Interviewer: The only aromatic residue at this site is a phenylalanine, set in a helix among alanines and prolines. It belongs to an ABM domain-containing protein from Actinomycetes, and the binder is an antibody Fv.

Target: MAVVRTTRFQVDPEVVDEFLRRRAVMIDTLRQAFPGLVQARLARVDERTWVDTWLWESAEHVQAALGGAATIPAVPAAFELVSDAEAEQAEVVDAR

Starting design: VH: EVQLVESGGGLVQPGGSLRLSCAASGFTLRNYYTHWVRQAPGKGLEWVGAIYPGIDFINYADSVKGRFTISADTSKNTAYLQMNSLRAEDTAVYYCARDKTGYFKSYFAYWGQGTLVTVSS VL: DIQMTQSPSSLSASVGDRVTITCRASQVIDDKVAWYQQKPGKAPKLLIYAADKLQSGVPSRFSGSGSGTDFTLTISSLQPEDFATYYCQQDYNLAPTFGQGTKVEIK

Here is the predicted structure of the unmutated complex.
């Protein structure tokens, strides 16, 4: 069953361009290392607040990526620019 | 004023279990990568693990994987270190620590005063 | 997995001496290094972060340098309160590791 993992966080406006660059590298690296990431969509709520929505093929794919993410340097590199992060995960029950 | 206070240390037999607490104040623990670091008597510092509760991210040093579990109760602003299958080499002062800025970094500007765990017959 | 190797393990010095402690990482870690001071019975105190940035409230006689794999902590003129143990620490990944420490003693 497909799942959506949504993370809400803050990024200092001064470093947004660098954050976007690091996030792109992180996603590319994670896709090469772990299967199942279907889509990653980043949305801006205001000057500092962002919502990042990652669609995965299954909860098992999420767990595998979470378990291995710390060993990939691109992951802490992106996390350096993020604060006040909150995540939630939900099962996909309808998509159009 | 950021503060971290460890508690729950004591004397325990080899093979036993002990649960440590890290009570945080001055910041919302849910949104920080909070670390456990230990120091055996007369020895250096050793990172044990860390938790970012808001995104369910937990990481462990290889030396404690499978024996120690890190958790948090965000309603109490407290992190926990559950230590099982304790060995003599786990004898140490256990600190909790936090990064200076609140990002996913490990520049530990804030430390508790530590709690002593002694594993001895 | 990233090993941090400090040198020397201990040293003896006099007040006023210039003291240099080195730290080598087992892989390239850019500038992701912190230095700590620890006195007996106390928690460590952050001195330097990001290889060369001085933490607030730390005396300017402390400085850090290096990038890549080789890093140095320097105390330009040793003071009586600087006799302590010093640790380097990598911040390159989400699993930081420490050097084994360098004890600075009175000669």
């Amino acid at each position: 069953m497909a799942v959506v993992r949504t993370t809400r966080f803050q990024v200092d406006p001064e470093v947004v361009d660098e954050f976007l660059r690091r996030r792109a590298v992180m996603i590319d690296t994670l896709r090469q290392a772990f299967p199942g990431l279907v889509q990653a969509r980043l949305a801006r709520v205001d000057e500092r607040t962002w919502v990042d929505t990652w669609l995965w093929e299954s909860a098992e794919h999420v767990q595998a990526a979470l378990g291995g993410a710390a060993t990939i340097p691109a992951v802490p590199a992106a996390f350096e620019l993020v604060s006040d992060a909150e995540a939630e995960q939900a099962e996909v029950v309808d998509a159009r | 004023e950021v503060q971290l206070v460890e508690s729950g240390g004591g004397l325990v037999q080899p093979g036993g279990s002990l649960r440590l607490s890290c009570a945080a104040s001055g910041f919302t623990l849910r949104n920080y990568y909070t670390h456990w670091v230990r120091q055996a008597p007369g020895k250096g510092l050793e990172w044990v693990g860390a938790i970012y509760p808001g995104i369910d991210f937990i990481n462990y040093a290889d030396s404690v994987k499978g024996r120690f579990t890190i958790s948090a109760d965000t309603s109490k602003n407290t992190a926990y270190l559950q230590m099982n299958s304790l060995r003599a080499e786990d004898t140490a002062v256990y600190y909790c620590a936090r990064d200076k800025t609140g990002y996913f970094k490990s520049y530990f500007a804030y430390w508790g005063q530590g709690t002593l765990v002694t594993v001895s017959s | 997995d990233i090993q941090m190797t400090q040198s020397p393990s201990s040293l003896s010095a006099s007040v006023g001496d210039r003291v240099t402690i080195t730290c080598r990482a087992s892989q390239v870690i850019d500038d992701k290094v912190a230095w700590y001071q620890q006195k007996p019975g106390k928690a460590p105190k952050l001195l330097i972060y990001a290889a060369d940035k001085l933490q607030s409230g730390v005396p300017s006689r402390f400085s850090g340098s290096g990038s890549g794999t080789d890093f140095t902590l320097t105390i330009s003129s040793l003071q009586p309160e600087d006799f302590a143990t010093y640790y380097c620490q990598q911040d390159y990944n989400l699993a930081p590791t420490f050097g084994q420490g360098t004890k600075v003693e009175i000669k």

With numbering sequential along each chain, how do the heavy chain, HC, and light chain, LC, meet the target?

Designer: All structures and outcomes here are model predictions, so experiments might show different effects on binding. HC Phe104 rests against that phenylalanine, target Phe79. CDR-H1 and CDR-H2 run along target Asp84 to Ala87, where a loop becomes a strand. CDR-L3 covers target Ala70, Pro73 and Pro76, while HC Lys105 and LC Lys32 pair with target Glu80.

Interviewer: What happens with HC p.Asn31Tyr + p.Tyr52Gly + p.Gly54Met + p.Ile55Trp?

Designer: Predicted affinity is much lower. In the starting design, these positions hydrogen-bond to target Arg5, Ala85, Glu86 and Ala87. The variant has no reliable pose. Adding bulk while removing the Tyr52 ring plausibly spoils the fit, but no single mutation can be blamed.

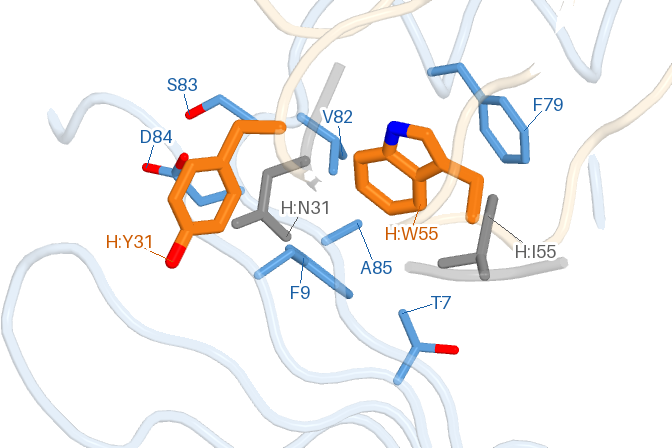
HC p.Ile55Trp + p.Asn31Tyr are overlaid on the earlier pose near target Phe79, Asp84 and Ala85, with old side chains gray, new ones orange and target residues blue. Here and below, any dashes link polar atoms that lie close in one sampled model; the text counts only contacts that most of the models share.

Interviewer: And HC p.Tyr52Lys + p.Asn59Leu + p.Tyr103Phe + p.Lys105Leu?

Designer: This gives far lower predicted affinity. Originally, HC Tyr52 bonds to the target Ala85 backbone, Asn59 touches target Ala70, and Tyr103 and Lys105 meet target Glu80. The new placement is uncertain, so I cannot tell which change matters.

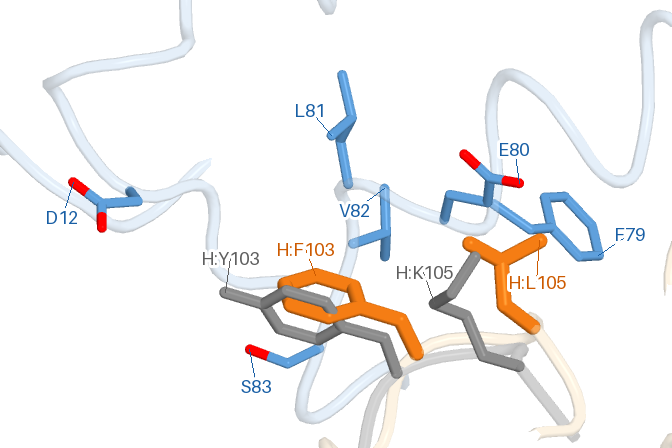
HC p.Tyr103Phe + p.Lys105Leu are overlaid on the earlier pose by target Glu80, Val82 and Ser83.

Interviewer: What about HC p.Arg30Asn alone?

Designer: Predicted affinity ends up much lower. This CDR-H1 arginine lies against target Glu86 and forms a salt bridge with it. Asparagine is shorter and neutral, so losing that pairing probably explains why no dependable pose emerges.

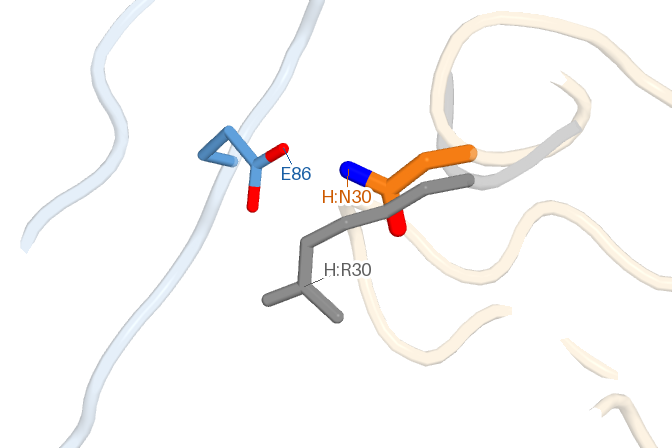
HC p.Arg30Asn is overlaid on the earlier pose beside target Glu86.

Interviewer: How does HC p.Gly54Arg fare?

Designer: Its predicted affinity is far lower. HC Gly54, in CDR-H2, makes a backbone-to-backbone hydrogen bond with target Ala87. The variant cannot be placed with confidence. I infer that this close approach needs glycine's small size or its backbone flexibility.

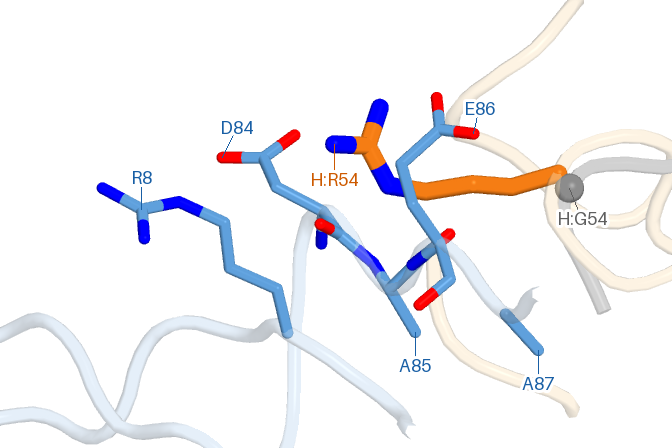
HC p.Gly54Arg is overlaid on the earlier pose near target Arg8, Glu86 and Ala87.

Interviewer: Take HC p.Arg30Lys + p.Asn31Tyr + p.Tyr52Asn + p.Phe104Arg.

Designer: Predicted affinity is lower. The original residues hold target Asp84 to Glu86 and cover target Phe79. Lysine keeps the charge at HC position 30, but arginine at 104 puts a charge where two rings meet. With the pose unresolved, the individual effects stay unknown.

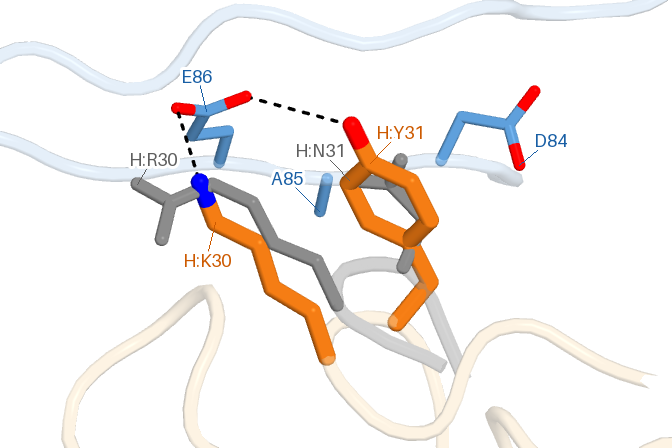
HC p.Asn31Tyr + p.Arg30Lys appear with target Asp84, Ala85 and Glu86.

Interviewer: What does HC p.Tyr52Phe + p.Phe104Lys do?

Designer: It leaves predicted affinity much lower, with no trustworthy pose. Phenylalanine at HC position 52 lacks the hydroxyl for bonding to the target Ala85 backbone, and lysine at 104 is a poor chemical match for target Phe79. Either could be responsible.

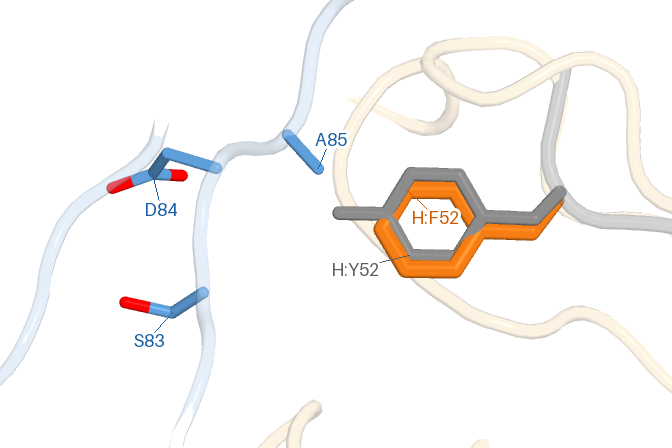
HC p.Tyr52Phe is overlaid on the earlier pose by target Ser83, Asp84 and Ala85.

Interviewer: And HC p.Phe57Tyr + p.Lys105Asn?

Designer: Far lower predicted affinity results. HC Phe57 starts against target Ala70, and HC Lys105 salt-bridges to target Glu80. Both positions receive neutral polar groups, which may suit their surroundings poorly, but the pose is too uncertain to tell.

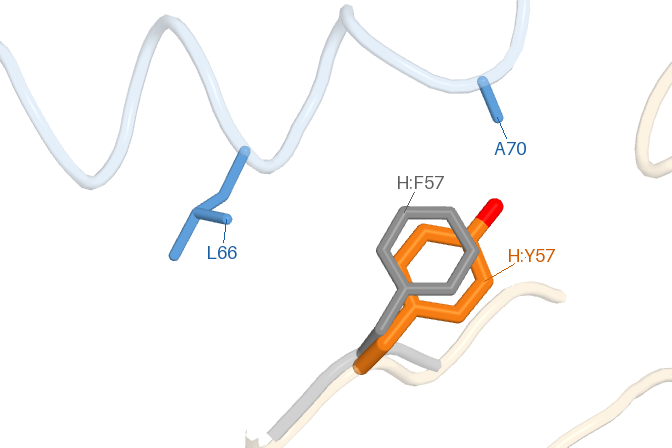
HC p.Phe57Tyr is overlaid on the earlier pose near target Leu66 and Ala70.

Interviewer: What comes of HC p.Gly54Met?

Designer: Predicted affinity is much lower, and the complex has no convincing arrangement. Methionine is uncharged, so arginine's charge is unlikely to be the whole problem at this position. Both results suggest that backbone pairing with target Ala87 tolerates a long side chain poorly.

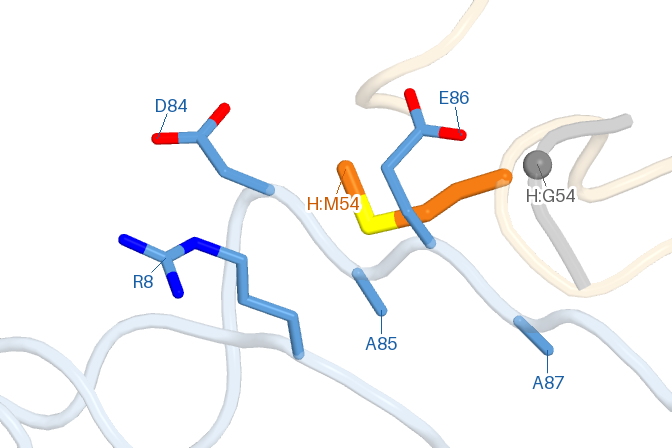
HC p.Gly54Met is overlaid on the earlier pose near target Arg8, Glu86 and Ala87.

Interviewer: How about LC p.Asn93Ile?

Designer: Predicted affinity is much higher. The CDR-L3 asparagine only grazes target Ala70 and Pro76, whereas isoleucine settles against target Thr71 and Pro73. Neighboring LC Leu94 also gains a backbone hydrogen bond with target Ala70. A branched hydrocarbon seems to suit the proline ring and help seat the loop. This becomes the best design so far.

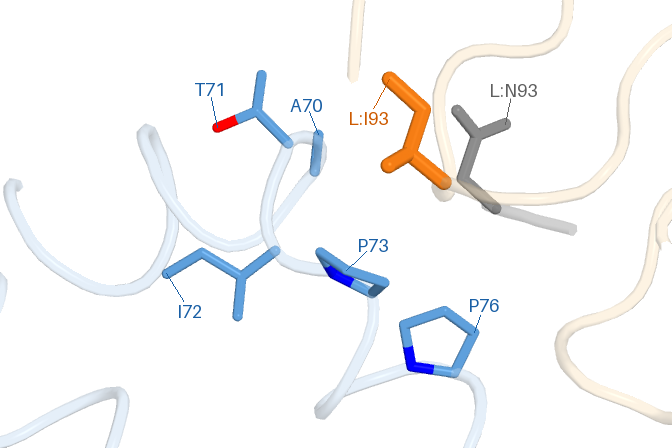
LC p.Asn93Ile is shown with target Ala70, Thr71, Pro73 and Pro76.

Interviewer: On that background, what about HC p.Gly54His + p.Ile55Val + p.Tyr103Leu + LC p.Tyr92Ser?

Designer: The variant has far lower predicted affinity and no reliable pose. Beforehand, HC Gly54 and Ile55 meet target Ala87, HC Tyr103 touches target Val82 and Ser83, and LC Tyr92 covers target Pro73. Replacing the glycine is a likely cause, given the earlier variants, though the smaller side chains elsewhere may contribute.

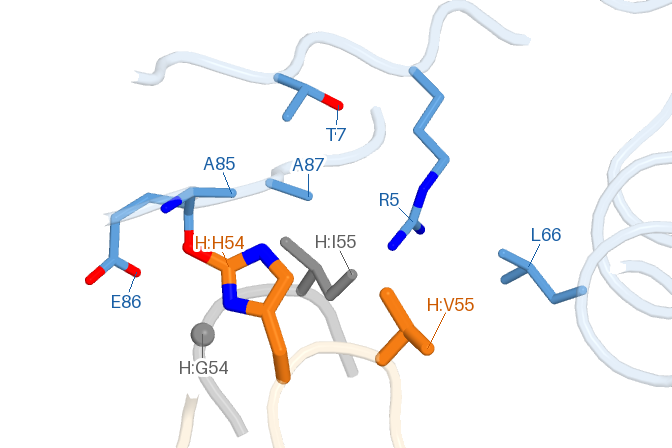
HC p.Ile55Val + p.Gly54His appear near target Arg5, Ala85, Glu86 and Ala87.

Interviewer: What does HC p.Asn31Tyr do by itself?

Designer: It makes predicted affinity much lower. HC Asn31 sits against target Asp84 and hydrogen-bonds to target Glu86 and the Ala85 backbone. Tyrosine leaves the pose undetermined, perhaps because its ring is too large for this spot.

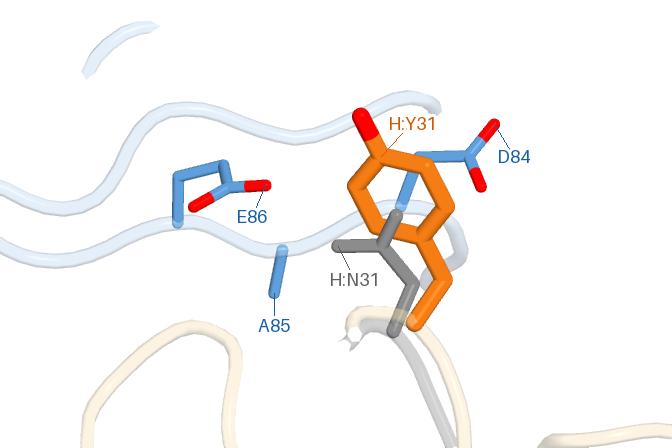
HC p.Asn31Tyr is overlaid on the earlier pose beside target Asp84, Ala85 and Glu86.

Interviewer: And HC p.Asn31Thr + p.Ile55Leu?

Designer: Here predicted affinity is higher. Threonine gives up the asparagine's hydrogen bonds but nestles against target Asp84 and Glu86, suggesting that compactness matters more than those bonds. Leucine keeps isoleucine's backbone bond to target Arg5 and its packing along target Ala85 to Ala87. HC Phe57 shifts from target Ala70 to Ala69. Neither mutation can take sole credit, and both carry forward.

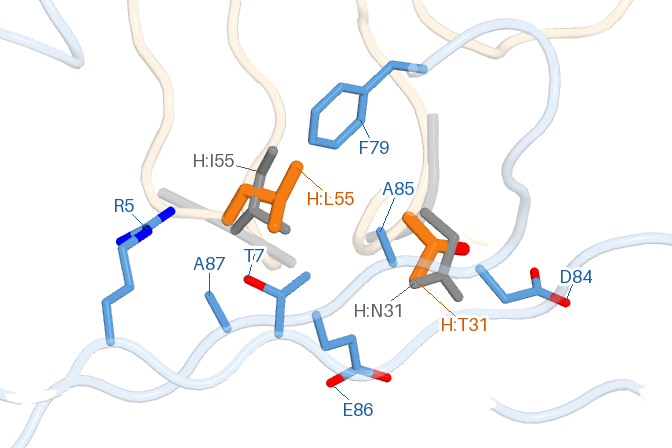
HC p.Ile55Leu + p.Asn31Thr are shown with target Arg5 and Asp84 to Ala87.

Interviewer: What follows from HC p.Leu55Arg + p.Tyr103Lys?

Designer: Predicted affinity is far lower than for the best design so far. HC Leu55 lies along target Ala85 to Ala87, and HC Tyr103 touches target Ser83. No firm pose is found. Arginine could disrupt the packing or repel target Arg5, but its effect is not separated from lysine's.

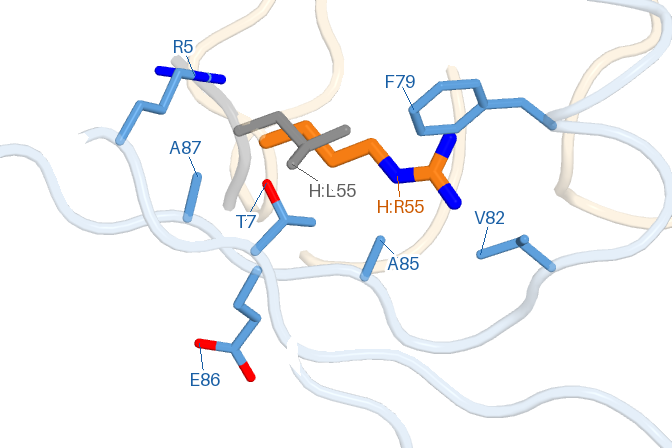
HC p.Leu55Arg is overlaid on the earlier pose near target Arg5, Thr7 and Ala85 to Ala87.

Interviewer: Consider HC p.Leu55Arg + p.Phe57Leu + p.Tyr103Glu + LC p.Tyr92Phe.

Designer: Much lower predicted affinity comes with an uncertain placement. Besides altering the same HC positions, this changes HC Phe57, against target Leu66 and Ala69, and LC Tyr92, against target Pro73. Arginine at HC position 55 is again suspect, although both variants containing it also put a charge at 103.

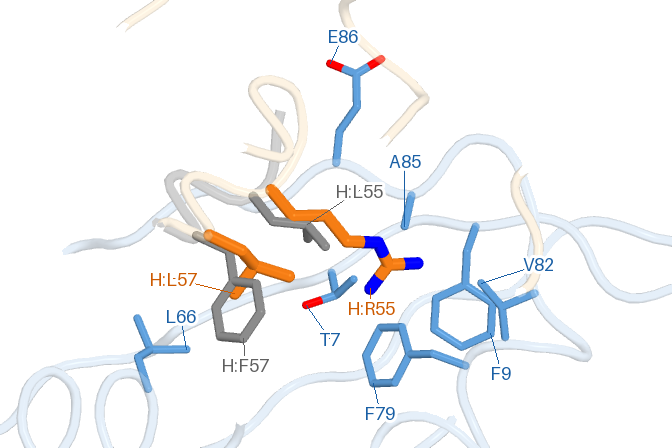
HC p.Leu55Arg + p.Phe57Leu are overlaid on the earlier pose near target Leu66, Phe79 and Ala85.

Interviewer: What about HC p.Tyr33Phe + p.Phe57Leu?

Designer: Predicted affinity comes out higher, and both mutations are kept. HC position 33 has no stable target contact with either residue. Leucine at HC position 57 retains target Leu66, a natural hydrophobic partner, but loses Ala69. These contacts do not explain the gain.

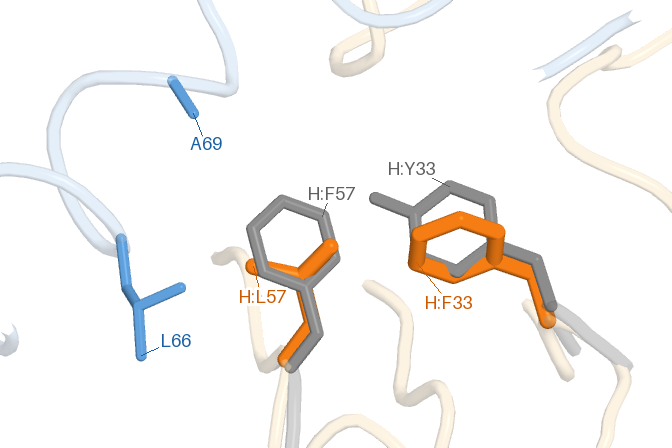
HC p.Phe57Leu + p.Tyr33Phe appear with target Leu66 and Ala69.

Interviewer: How does LC p.Tyr92His compare?

Designer: Its predicted affinity is lower. Tyrosine lies against target Pro73, which the smaller, more polar histidine only brushes. LC Ile93 loses target Thr71, LC Leu94 loses its backbone bond to target Ala70, and HC Leu55 loses target Ala87. A new salt bridge from HC Asp56 to target Arg5 apparently cannot compensate. The tyrosine stays, and it may be steadying the whole loop.

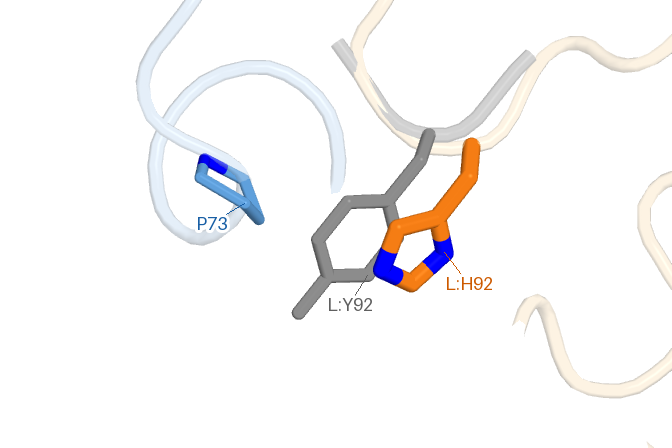
LC p.Tyr92His is shown beside target Pro73.

Interviewer: And LC p.Ala95Leu?

Designer: That brings higher predicted affinity. Alanine scarcely reaches target Ala70, while leucine packs against it, and HC Asn59 loses its contact there. A nonpolar side chain is plausibly the better cover for a methyl group. The leucine joins the best design so far.

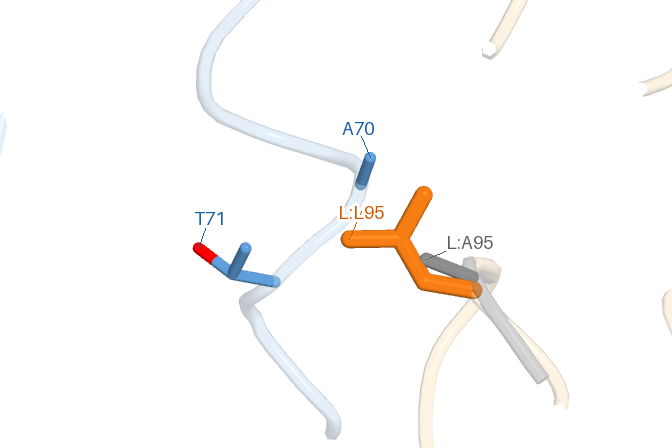
LC p.Ala95Leu is shown with target Ala70 and Thr71.

Interviewer: What happens with HC p.Tyr103Gly + p.Lys105Ile + LC p.Lys32Arg + p.Asp91Ala?

Designer: Predicted affinity is higher, so the set is retained. In CDR-H3, glycine gives up most of tyrosine's contact with target Glu80, Val82 and Ser83. Isoleucine lies against target Pro76 and Glu80, and HC Phe104 gains target Val75. LC Arg32 touches target Ala77 but sits near the like charge of target Arg22. LC position 91 has no lasting contact before or after. Both lysines' salt bridges to target Glu80 disappear. Better nonpolar packing may outweigh that loss, though no mutation is isolated.

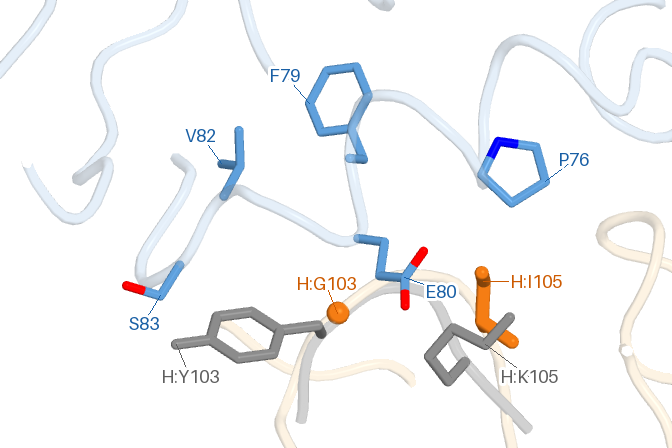
HC p.Tyr103Gly + p.Lys105Ile appear with target Pro76, Phe79, Glu80, Val82 and Ser83.

Interviewer: Which design is best overall?

Designer: That last variant, with a confidently modelled interface and much higher predicted affinity than the start. It carries HC p.Asn31Thr + p.Tyr33Phe + p.Ile55Leu + p.Phe57Leu + p.Tyr103Gly + p.Lys105Ile and LC p.Lys32Arg + p.Asp91Ala + p.Asn93Ile + p.Ala95Leu.

Final design: VH: EVQLVESGGGLVQPGGSLRLSCAASGFTLRTYFTHWVRQAPGKGLEWVGAIYPGLDLINYADSVKGRFTISADTSKNTAYLQMNSLRAEDTAVYYCARDKTGGFISYFAYWGQGTLVTVSS VL: DIQMTQSPSSLSASVGDRVTITCRASQVIDDRVAWYQQKPGKAPKLLIYAADKLQSGVPSRFSGSGSGTDFTLTISSLQPEDFATYYCQQAYILLPTFGQGTKVEIK

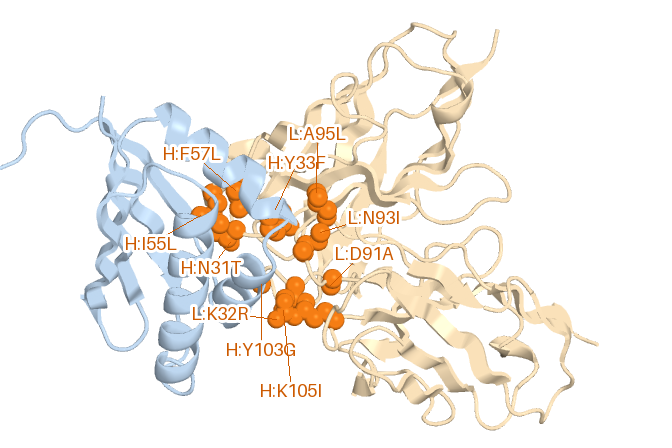
The whole final complex shows the target in pale blue and the binder in pale orange, with side chains that differ from the start as orange spheres.

Interviewer: So what does this target want from a binder?

Designer: Along target Asp84 to Ala87, the predictions favor a close fit: HC Arg30 to pair with Glu86, a compact residue such as threonine at HC 31, and HC Gly54 for backbone pairing with Ala87. HC Tyr52 bonds to the target Ala85 backbone and HC Leu55 supplies nonpolar packing, though neither position is tested alone.

Over the target's helices, they favor hydrophobic cover. The clearest evidence is for LC Tyr92 and Ile93 against target Pro73 and LC Leu95 against target Ala70, with LC Leu94 bonding to the backbone. HC Leu57 on target Leu66, HC Phe104 on target Phe79 and HC Ile105 on target Pro76 fit the same pattern. Salt bridges to target Glu80 appear dispensable in that setting.

The predictions argue against asparagine at HC 30, tyrosine at HC 31, long side chains at HC 54 and histidine at LC 92. On the weaker evidence of combined mutations, they also disfavor positive charges at HC 55 and 104.